Changes to an antibody Fv against a Bacillota CDI immunity protein

The target was a CDI immunity protein domain-containing protein from Bacillota, possibly a single domain of it: MMSFEQVIDIFGDYLALDTEMEVCKSRYGYIRVEFHGTGELPGYCSGMVCHTPKELFDLLLSDYESYLEIQRTKGCRNVTEEDKNEIAALCQSHLERWEKGNAR

The starting Fv, numbered sequentially along each chain: VH: QVQLQQPGAELVRPGASVKLSCKASGYNFKYKYINWFKQRPDQGLEWIGRIIAYDDNTHYNQKFKDKAILTVDRSSSTAYMQLSSLTSEDSAVYYCTRFQEREYSSIFQRYWGQGTSVTVSS VL: DVVMTQTPLSLPVSLGDQASISCRSSQTLLDSYGNNLLHWYLQKPGQSPKLLIYKASNRFSGVPDRFSGSGSGTDFTLKISRVEAEDLGVYFCSQSLSLPWTFGGGTKLEIK

The two are predicted to dock like this:
Amino acid sequence: MMSFEQVIDIFGDYLALDTEMEVCKSRYGYIRVEFHGTGELPGYCSGMVCHTPKELFDLLLSDYESYLEIQRTKGCRNVTEEDKNEIAALCQSHLERWEKGNAR
Amino acid sequence: QVQLQQPGAELVRPGASVKLSCKASGYNFKYKYINWFKQRPDQGLEWIGRIIAYDDNTHYNQKFKDKAILTVDRSSSTAYMQLSSLTSEDSAVYYCTRFQEREYSSIFQRYWGQGTSVTVSS
Amino acid sequence: DVVMTQTPLSLPVSLGDQASISCRSSQTLLDSYGNNLLHWYLQKPGQSPKLLIYKASNRFSGVPDRFSGSGSGTDFTLKISRVEAEDLGVYFCSQSLSLPWTFGGGTKLEIK
């Protein structure tokens, strides 16, 4: 069974690049927060508490997919089949590391 | 292909309640907010509120906090809005929507349901 | 709440005309990163709104280059250089700087 820290290692590449979110250790597990980058008082906004390493993995995989889409489209176009294929391949690599880490 | 499916119309009587549905597909429903908007004829759009299925975190426009209740059913990937104590001022088209990417970095409504027309009449 | 005011409410045009729609906000829409959090949508009859322009001046994918957005702070403009039949409908501006998110009352672009 993978630890929270092992999940964070899987997403080390993503977490090093995305400046609009972070994960923070808490007494209840980990919290994924987004930065409030609008208005005069930027700061952390609502967080999503992850009580298990699986919850953190699933959440970070979803965030990573969204991030990759924005990186390829710049938020200004729809994804193409090529975009979908490349995004899927990158996400699959992280899924495989999760599955390998949980193999009996 | 992100899709938000809404029923086309609801006819209801004054004083009753109605529960509007928004079935999502083509993305991971749990991790994205669903927003709701009201549009009366000749009167722009009003944001009602939003809900996320991850933890049911909900935020309401204060104007609607006593009118609307937002819920989700994770197993069916469906968001609901219940409108209570209906009057003729509640007759409108109601849209469910989703941001393109993330809540704060994707700040426009990219994906829209087709809207449900609610008519309140005696 | 941020009040969004559009003018005109109705804009009759002939096909091929240039069209210009104004949107003003009751407070600045410029965020701390230098973005104007003002967006334009087109709603055709019987359809839901569709995004045209985000962050004041950026065309969304598939939007023809005859659409352009400009402005900053509190005053914003949408221009259509040569109106085509597919451009007819109601245009809305919206702000996303602060909750509740608010919309202008709309501008109906219609044939003279």

All structures here were modeled, so every effect on binding is a prediction rather than a measurement.

The first variant changed VH Y to K at position 54, VL D to G at 31 and VL R to T at 59. VH Y54, in CDR-H2, had packed against target M48 and hydrogen-bonded to the V49 backbone, while the VL residues only grazed the target. It scored below the starting design, which remained the reference. No reliable pose emerged, though lysine seemed a poor substitute for a ring on a hydrophobic strand.

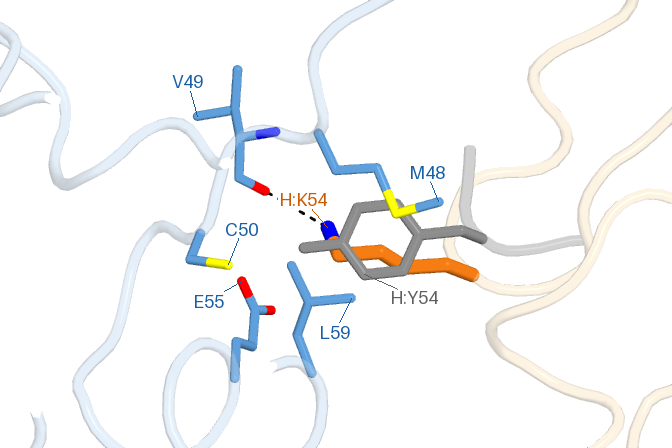
VH Y to K at 54 near target M48, V49 and L59, with the old side chain gray, the new one orange and target residues blue. Dashes in these pictures mark polar contacts in a single prediction; some don't hold up in repeat predictions, and the text doesn't count them.

The next variant made four VH changes: D to N at 55 and, in CDR-H3, E to I at 101, E to R at 103 and F to H at 108. E101 had rested on target I70, D55 and F108 brushed target G47 and G75, and E103 had no steady partner. Computed binding fell sharply. Without a dependable pose, the cause could not be traced.

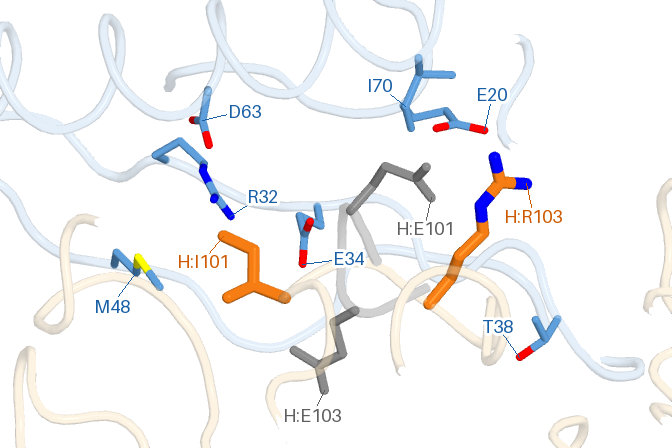
VH E to I at 101 and E to R at 103, laid onto the earlier pose, near target R32, E34 and I70.

VH E to I at 101 was then paired with VH Q to Y at 100. E101 lay against target I70, and Q100 skimmed T73, G75 and R77. The pair gave a predicted gain and became the reference. Y100 packed on target G75 and hydrogen-bonded to the R77 backbone, while I101 covered S66, E69 and I70 on the helix. Greater packing, and the removal of an acid near target E69, probably helped.

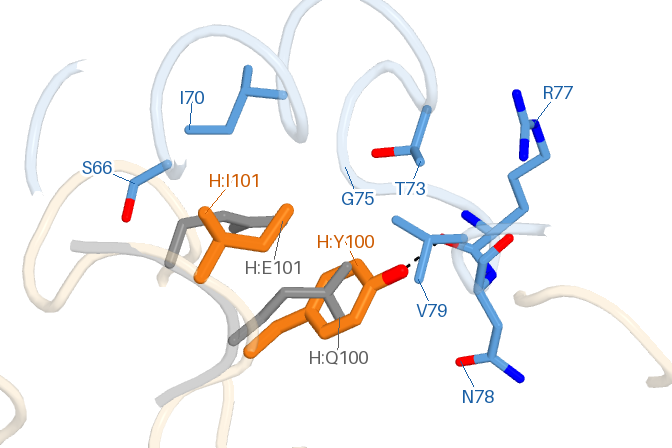
VH Q to Y at 100 and E to I at 101, with target S66, I70, G75 and R77.

Another variant combined VH R to Q at 102, VH E to S at 103 and VL Y to Q at framework position 54. VH R102 had formed salt bridges to target D18 and E20 and touched Y14, D63 and I70. VH E103 sat near the like-charged target E34, and VL Y54 packed on C76. This scored below the reference. Both new VH residues made only glancing contact, although VH S105 gained a backbone hydrogen bond to target E20 and VL Q54 bonded to the G75 backbone. The lost salt bridges apparently went without adequate replacement.

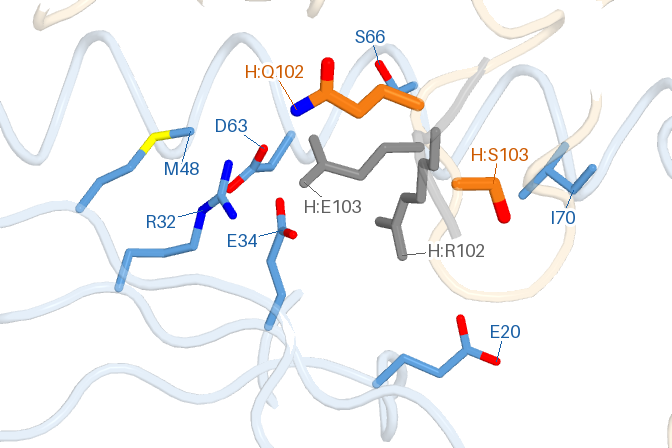
VH R to Q at 102 and E to S at 103, with target E20, E34, D63 and I70.

VL Y to Q at 54 returned alongside VH Y to F at 54 and VL Y to R at 33, in CDR-L1. The three tyrosines had contacted target C76, the M48–V49 strand and G37, respectively. Computed binding went up, and all three changes were kept. VH F54 gave up a hydrogen bond but packed on target M48, V49 and L59. VL R33 formed a salt bridge with E20, VL Q54 bonded to the G75 backbone, and VH K32 gained a bond to S62. Fuller hydrophobic contact and the new charge pair were both plausible contributors.

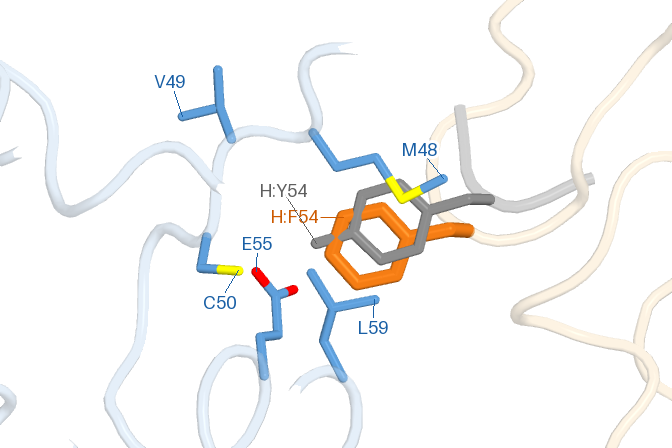
VH Y to F at 54, with target M48, V49 and L59.

Next came VH Y to Q at 31, VH I to T at 52 and VL R to K at 59. VH Y31, in CDR-H1, had lain across target D58, L59 and S62, VH I52 packed on M48, and VL R59 scarcely reached C76. The predicted loss was large. The pose was uncertain, but two smaller, polar side chains may have left the M48–L59 patch poorly covered.

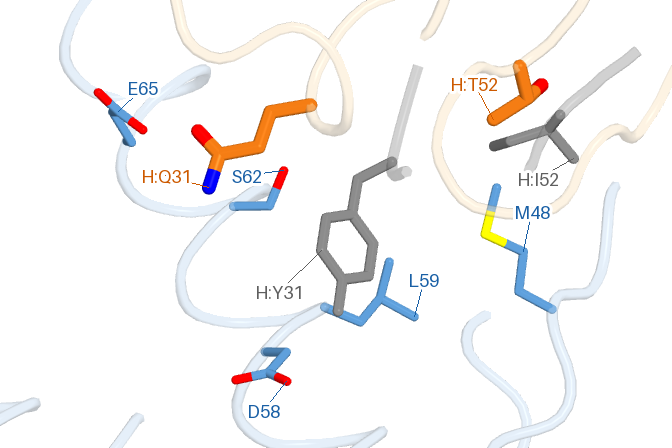
VH Y to Q at 31 and I to T at 52, with target M48, D58, L59 and S62.

The following variant changed VH Y to T at 100, VH S to K at 105 and VL R to H at 33. These residues had supplied, in order, a hydrogen bond to the target R77 backbone, a hydrogen bond to E20 and a salt bridge to E20. Computed binding went down. VH K105 took over the salt bridge, but VL H33 had no steady contact and VH T100 only grazed target E69 and I70. Relocating the charge seemingly did not make up for those losses.

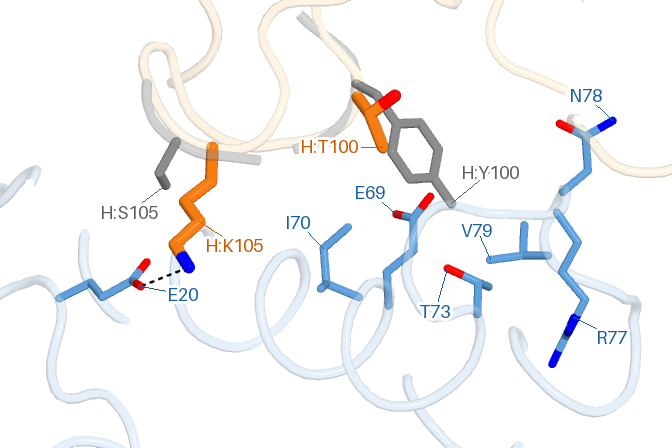
VH Y to T at 100 and S to K at 105, with target E20, I70 and R77.

VH R to Q at 102 and E to S at 103 were tried again, now with VH F to T at 99. R102 had bonded to target Y14, D18 and E20, E103 brushed E34, and F99 had no steady contact. This variant scored far above the reference and replaced it. The pose shifted: Q102 hydrogen-bonded to target D63 and packed on I70, the S103 backbone bonded to E34, Y100 traded R77 for S66 and E69, and I101 reached target R32. VH I52 lost target M48, and VH K32 lost S62. The changes at 102 and 103 had earlier accompanied a predicted loss, so context mattered. VL R33 may have made VH R102 dispensable by pairing with E20, or T99, still without a target contact, may have reshaped the loop.

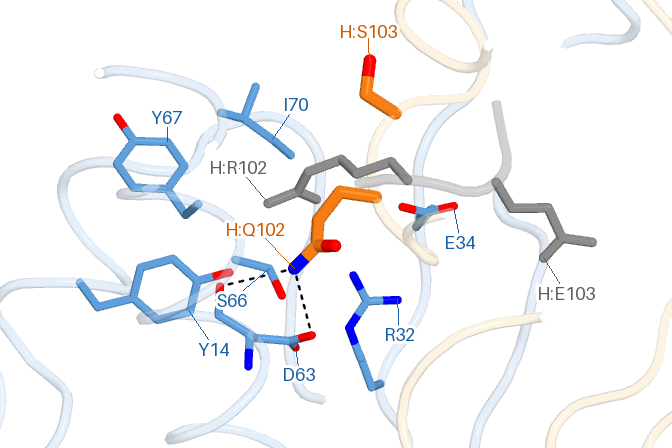
VH R to Q at 102 and E to S at 103, with target Y14, E34, D63 and I70.

A further variant changed VH Y to S at 104, VH Y to K at 111 and VL N to K at 58, in CDR-L2. Y104 had no steady partner, and the other two lightly touched target N78 and C76, respectively. It scored about level with the reference and was not kept. S104 bonded to target E20, and the lysines stayed peripheral. The added hydrogen bonds, including two to the target backbone elsewhere, brought no clear net benefit.

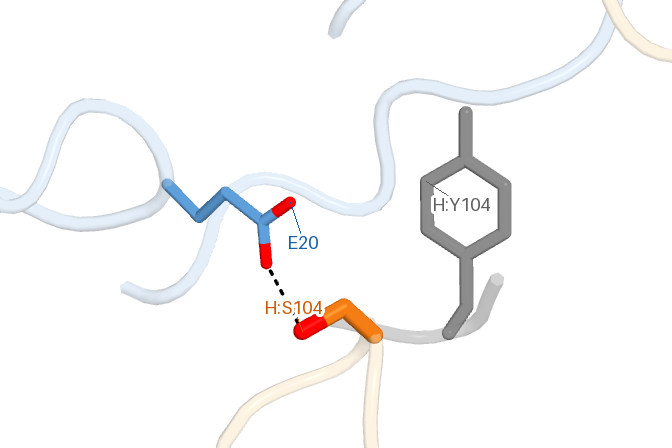
VH Y to S at 104 beside target E20, with the old binder laid onto the new pose.

VH F to H at 54 was then combined with three reversions: VH Q to R at 102, VL R to Y at 33 and VL Q to Y at 54. The outgoing residues had engaged, in order, the target's M48–V49–L59 patch, D63 and I70, E20, and the K74 backbone. Computed binding dropped steeply. VH R102 regained salt bridges to D18 and E20, and the tyrosines packed on H36 and C76. VH H54 kept M48 and bonded to the V49 backbone, but lost L59. The restored salt bridges apparently could not offset what was surrendered.

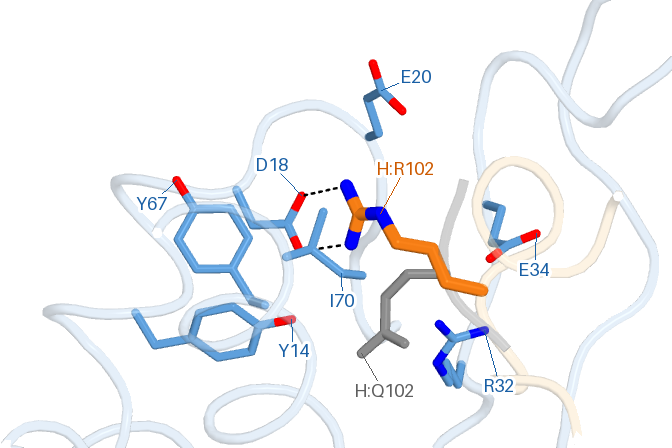
VH Q to R at 102, with target Y14, D18, E20 and I70.

The next changes were VH F to V at 54, VH I to L at 101 and VL F to Y at 60. VH F54 had covered its hydrophobic patch, VH I101 packed on target R32 and M48, and VL F60 lay along the G75–N78 loop. The result was a large predicted loss. V54 reached only M48, L101 kept the same partners, and Y60 held C76 and R77 while exchanging some packing for a bond to N78. Valine was probably too small for the patch, though the other changes could have contributed.

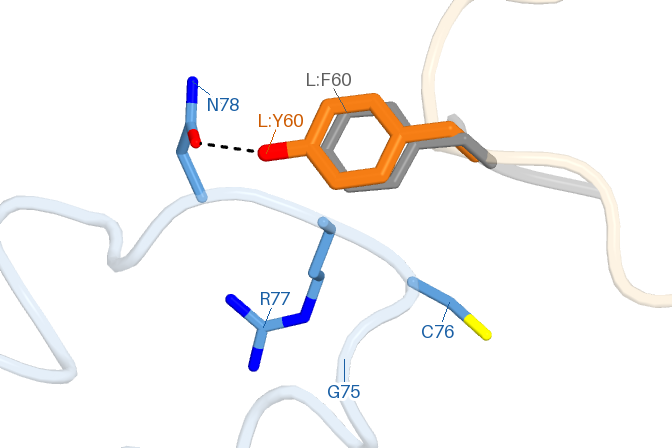
VL F to Y at 60, with target G75, C76, R77 and N78.

VH I to L at 101 also appeared with VH S to L at 103 and VL L to G at 30. I101 had packed on target R32 and M48, the S103 backbone bonded to E34, and VL L30 had no steady contact. It scored far below the reference. The pose moved, yet those contacts survived and L103 added packing on target H36, so the contacts did not explain the result. Two large predicted losses now shared L101, making it suspect without isolating it.

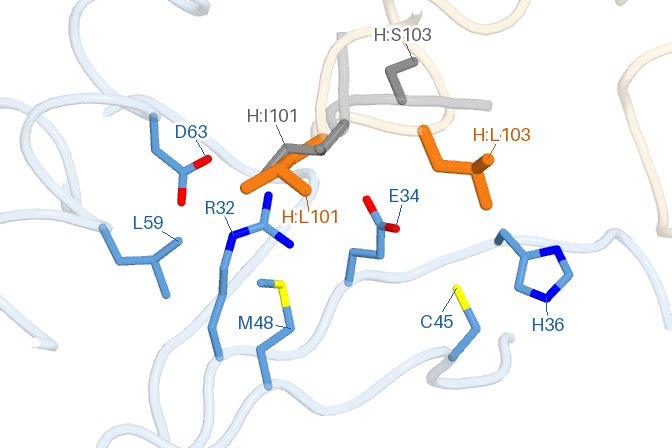
VH I to L at 101 and S to L at 103, with target R32, E34, H36 and M48.

Another variant carried VH F to I at 54, Y to H at 104 and Y to F at 111, plus VL R to N at 33. F54 had spanned target M48, V49 and L59, Y104 had no steady partner, Y111 grazed N78, and VL R33 paired with E20. Computed binding went far down. I54 touched only M48, F111 stayed marginal and N33 lost steady contact. H104 bonded to and packed on E20, which likely did not replace both the salt bridge and the aromatic packing.

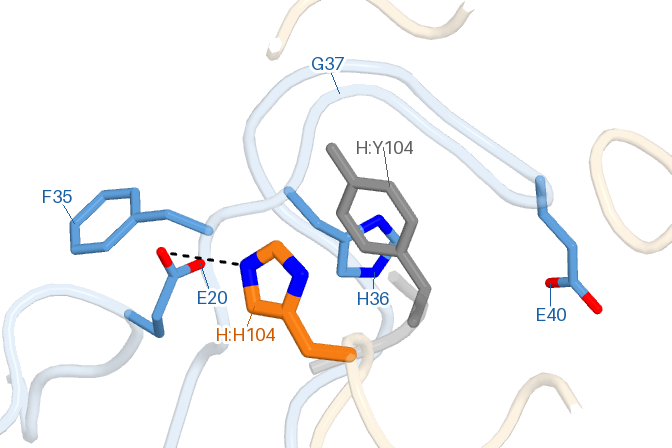
VH Y to H at 104, with target E20, F35 and H36.

Two CDR-H3 changes followed, VH I to F at 107 and R to K at 110. I107 had no steady contact, and R110 hydrogen-bonded to target N78. A large predicted loss resulted. K110 kept that bond and F107 found no partner, but the pose shifted. Despite new contacts with target E20 and T38, VH F54 lost V49, I101 lost M48 and Q102 lost I70, suggesting an indirect cost in packing.

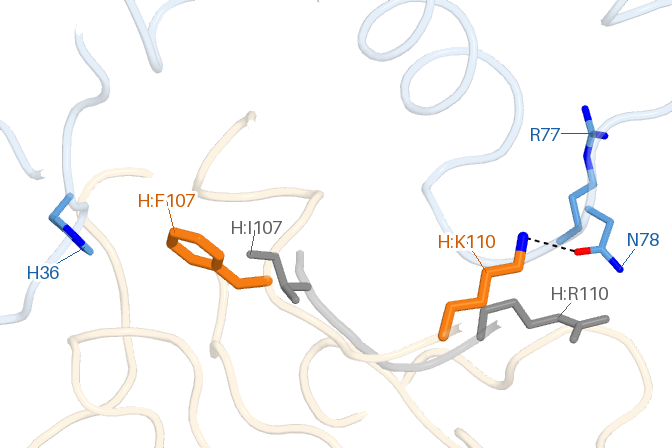
VH R to K at 110 and I to F at 107, with target H36, R77 and N78.

VH I to F at 107 was also tested with VH K to R at 32, VH F to S at 108 and VL S to Q at 98, in CDR-L3. VH K32 had bonded to target S66, F108 packed on G75, I107 had no steady partner, and VL S98 brushed E40. This scored above the reference, and all four changes were kept. VH R32 bonded to target S62 and S66 and formed a salt bridge with E69. F107 and S108 had no steady contacts, and Q98 grazed G39. VH Y104 gained packing on target D18 and Y67, while VH Q102 lost its bond to the D63 backbone. The arginine's wider reach was the likeliest contributor, though not isolated. F107 was evidently tolerated here, pointing to K110 or its combination with F107 in the previous predicted loss.

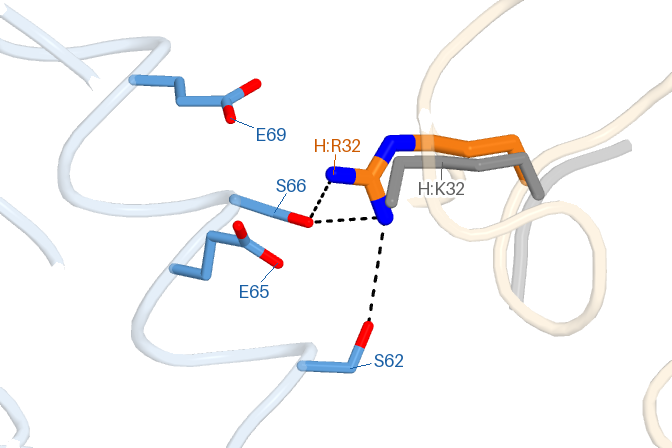
VH K to R at 32, with target S62, S66 and E69.

That variant was the best overall, scoring far above the start with a confidently modeled interface: VH: QVQLQQPGAELVRPGASVKLSCKASGYNFKYRYINWFKQRPDQGLEWIGRIIAFDDNTHYNQKFKDKAILTVDRSSSTAYMQLSSLTSEDSAVYYCTRTYIQSYSSFSQRYWGQGTSVTVSS VL: DVVMTQTPLSLPVSLGDQASISCRSSQTLLDSRGNNLLHWYLQKPGQSPKLLIQKASNRFSGVPDRFSGSGSGTDFTLKISRVEAEDLGVYFCSQSLQLPWTFGGGTKLEIK

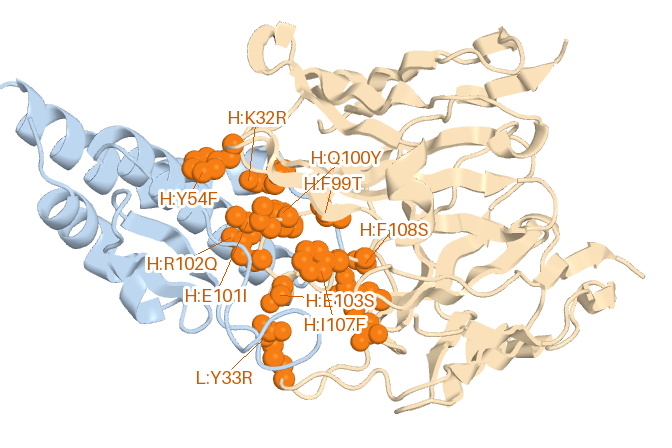
The final complex, with the target pale blue, the binder pale orange and side chains that differ from the start as orange spheres.

The predictions favored aromatic cover for the target's M48–L59 region, with F at VH 54 and Y at VH 31, and I at VH 101 against target R32 and M48. Along the target's S62–I70 helix, they favored R at VH 32 for hydrogen bonds and a salt bridge, Y at VH 100 for packing, and Q at VH 102. A small, neutral S at VH 103 suited target E34. Target E20 paired with R at VL 33, with VH Y104 packed alongside. The target's K74–N78 loop was held by backbone hydrogen bonds from VL Q54, VL S61 and VH R110, and by the rings of VL F60 and VH Y111.

The predictions disfavored variants with K, H, V or I at VH 54, smaller polar residues at VH 31 and 52, L at VH 101, K at VH 110, or loss of the arginine at VL 33. Every change was tested in combination, so these preferences remained inferences, and the two opposite outcomes for VH Q102 with S103 showed how much a change could depend on the rest of the design.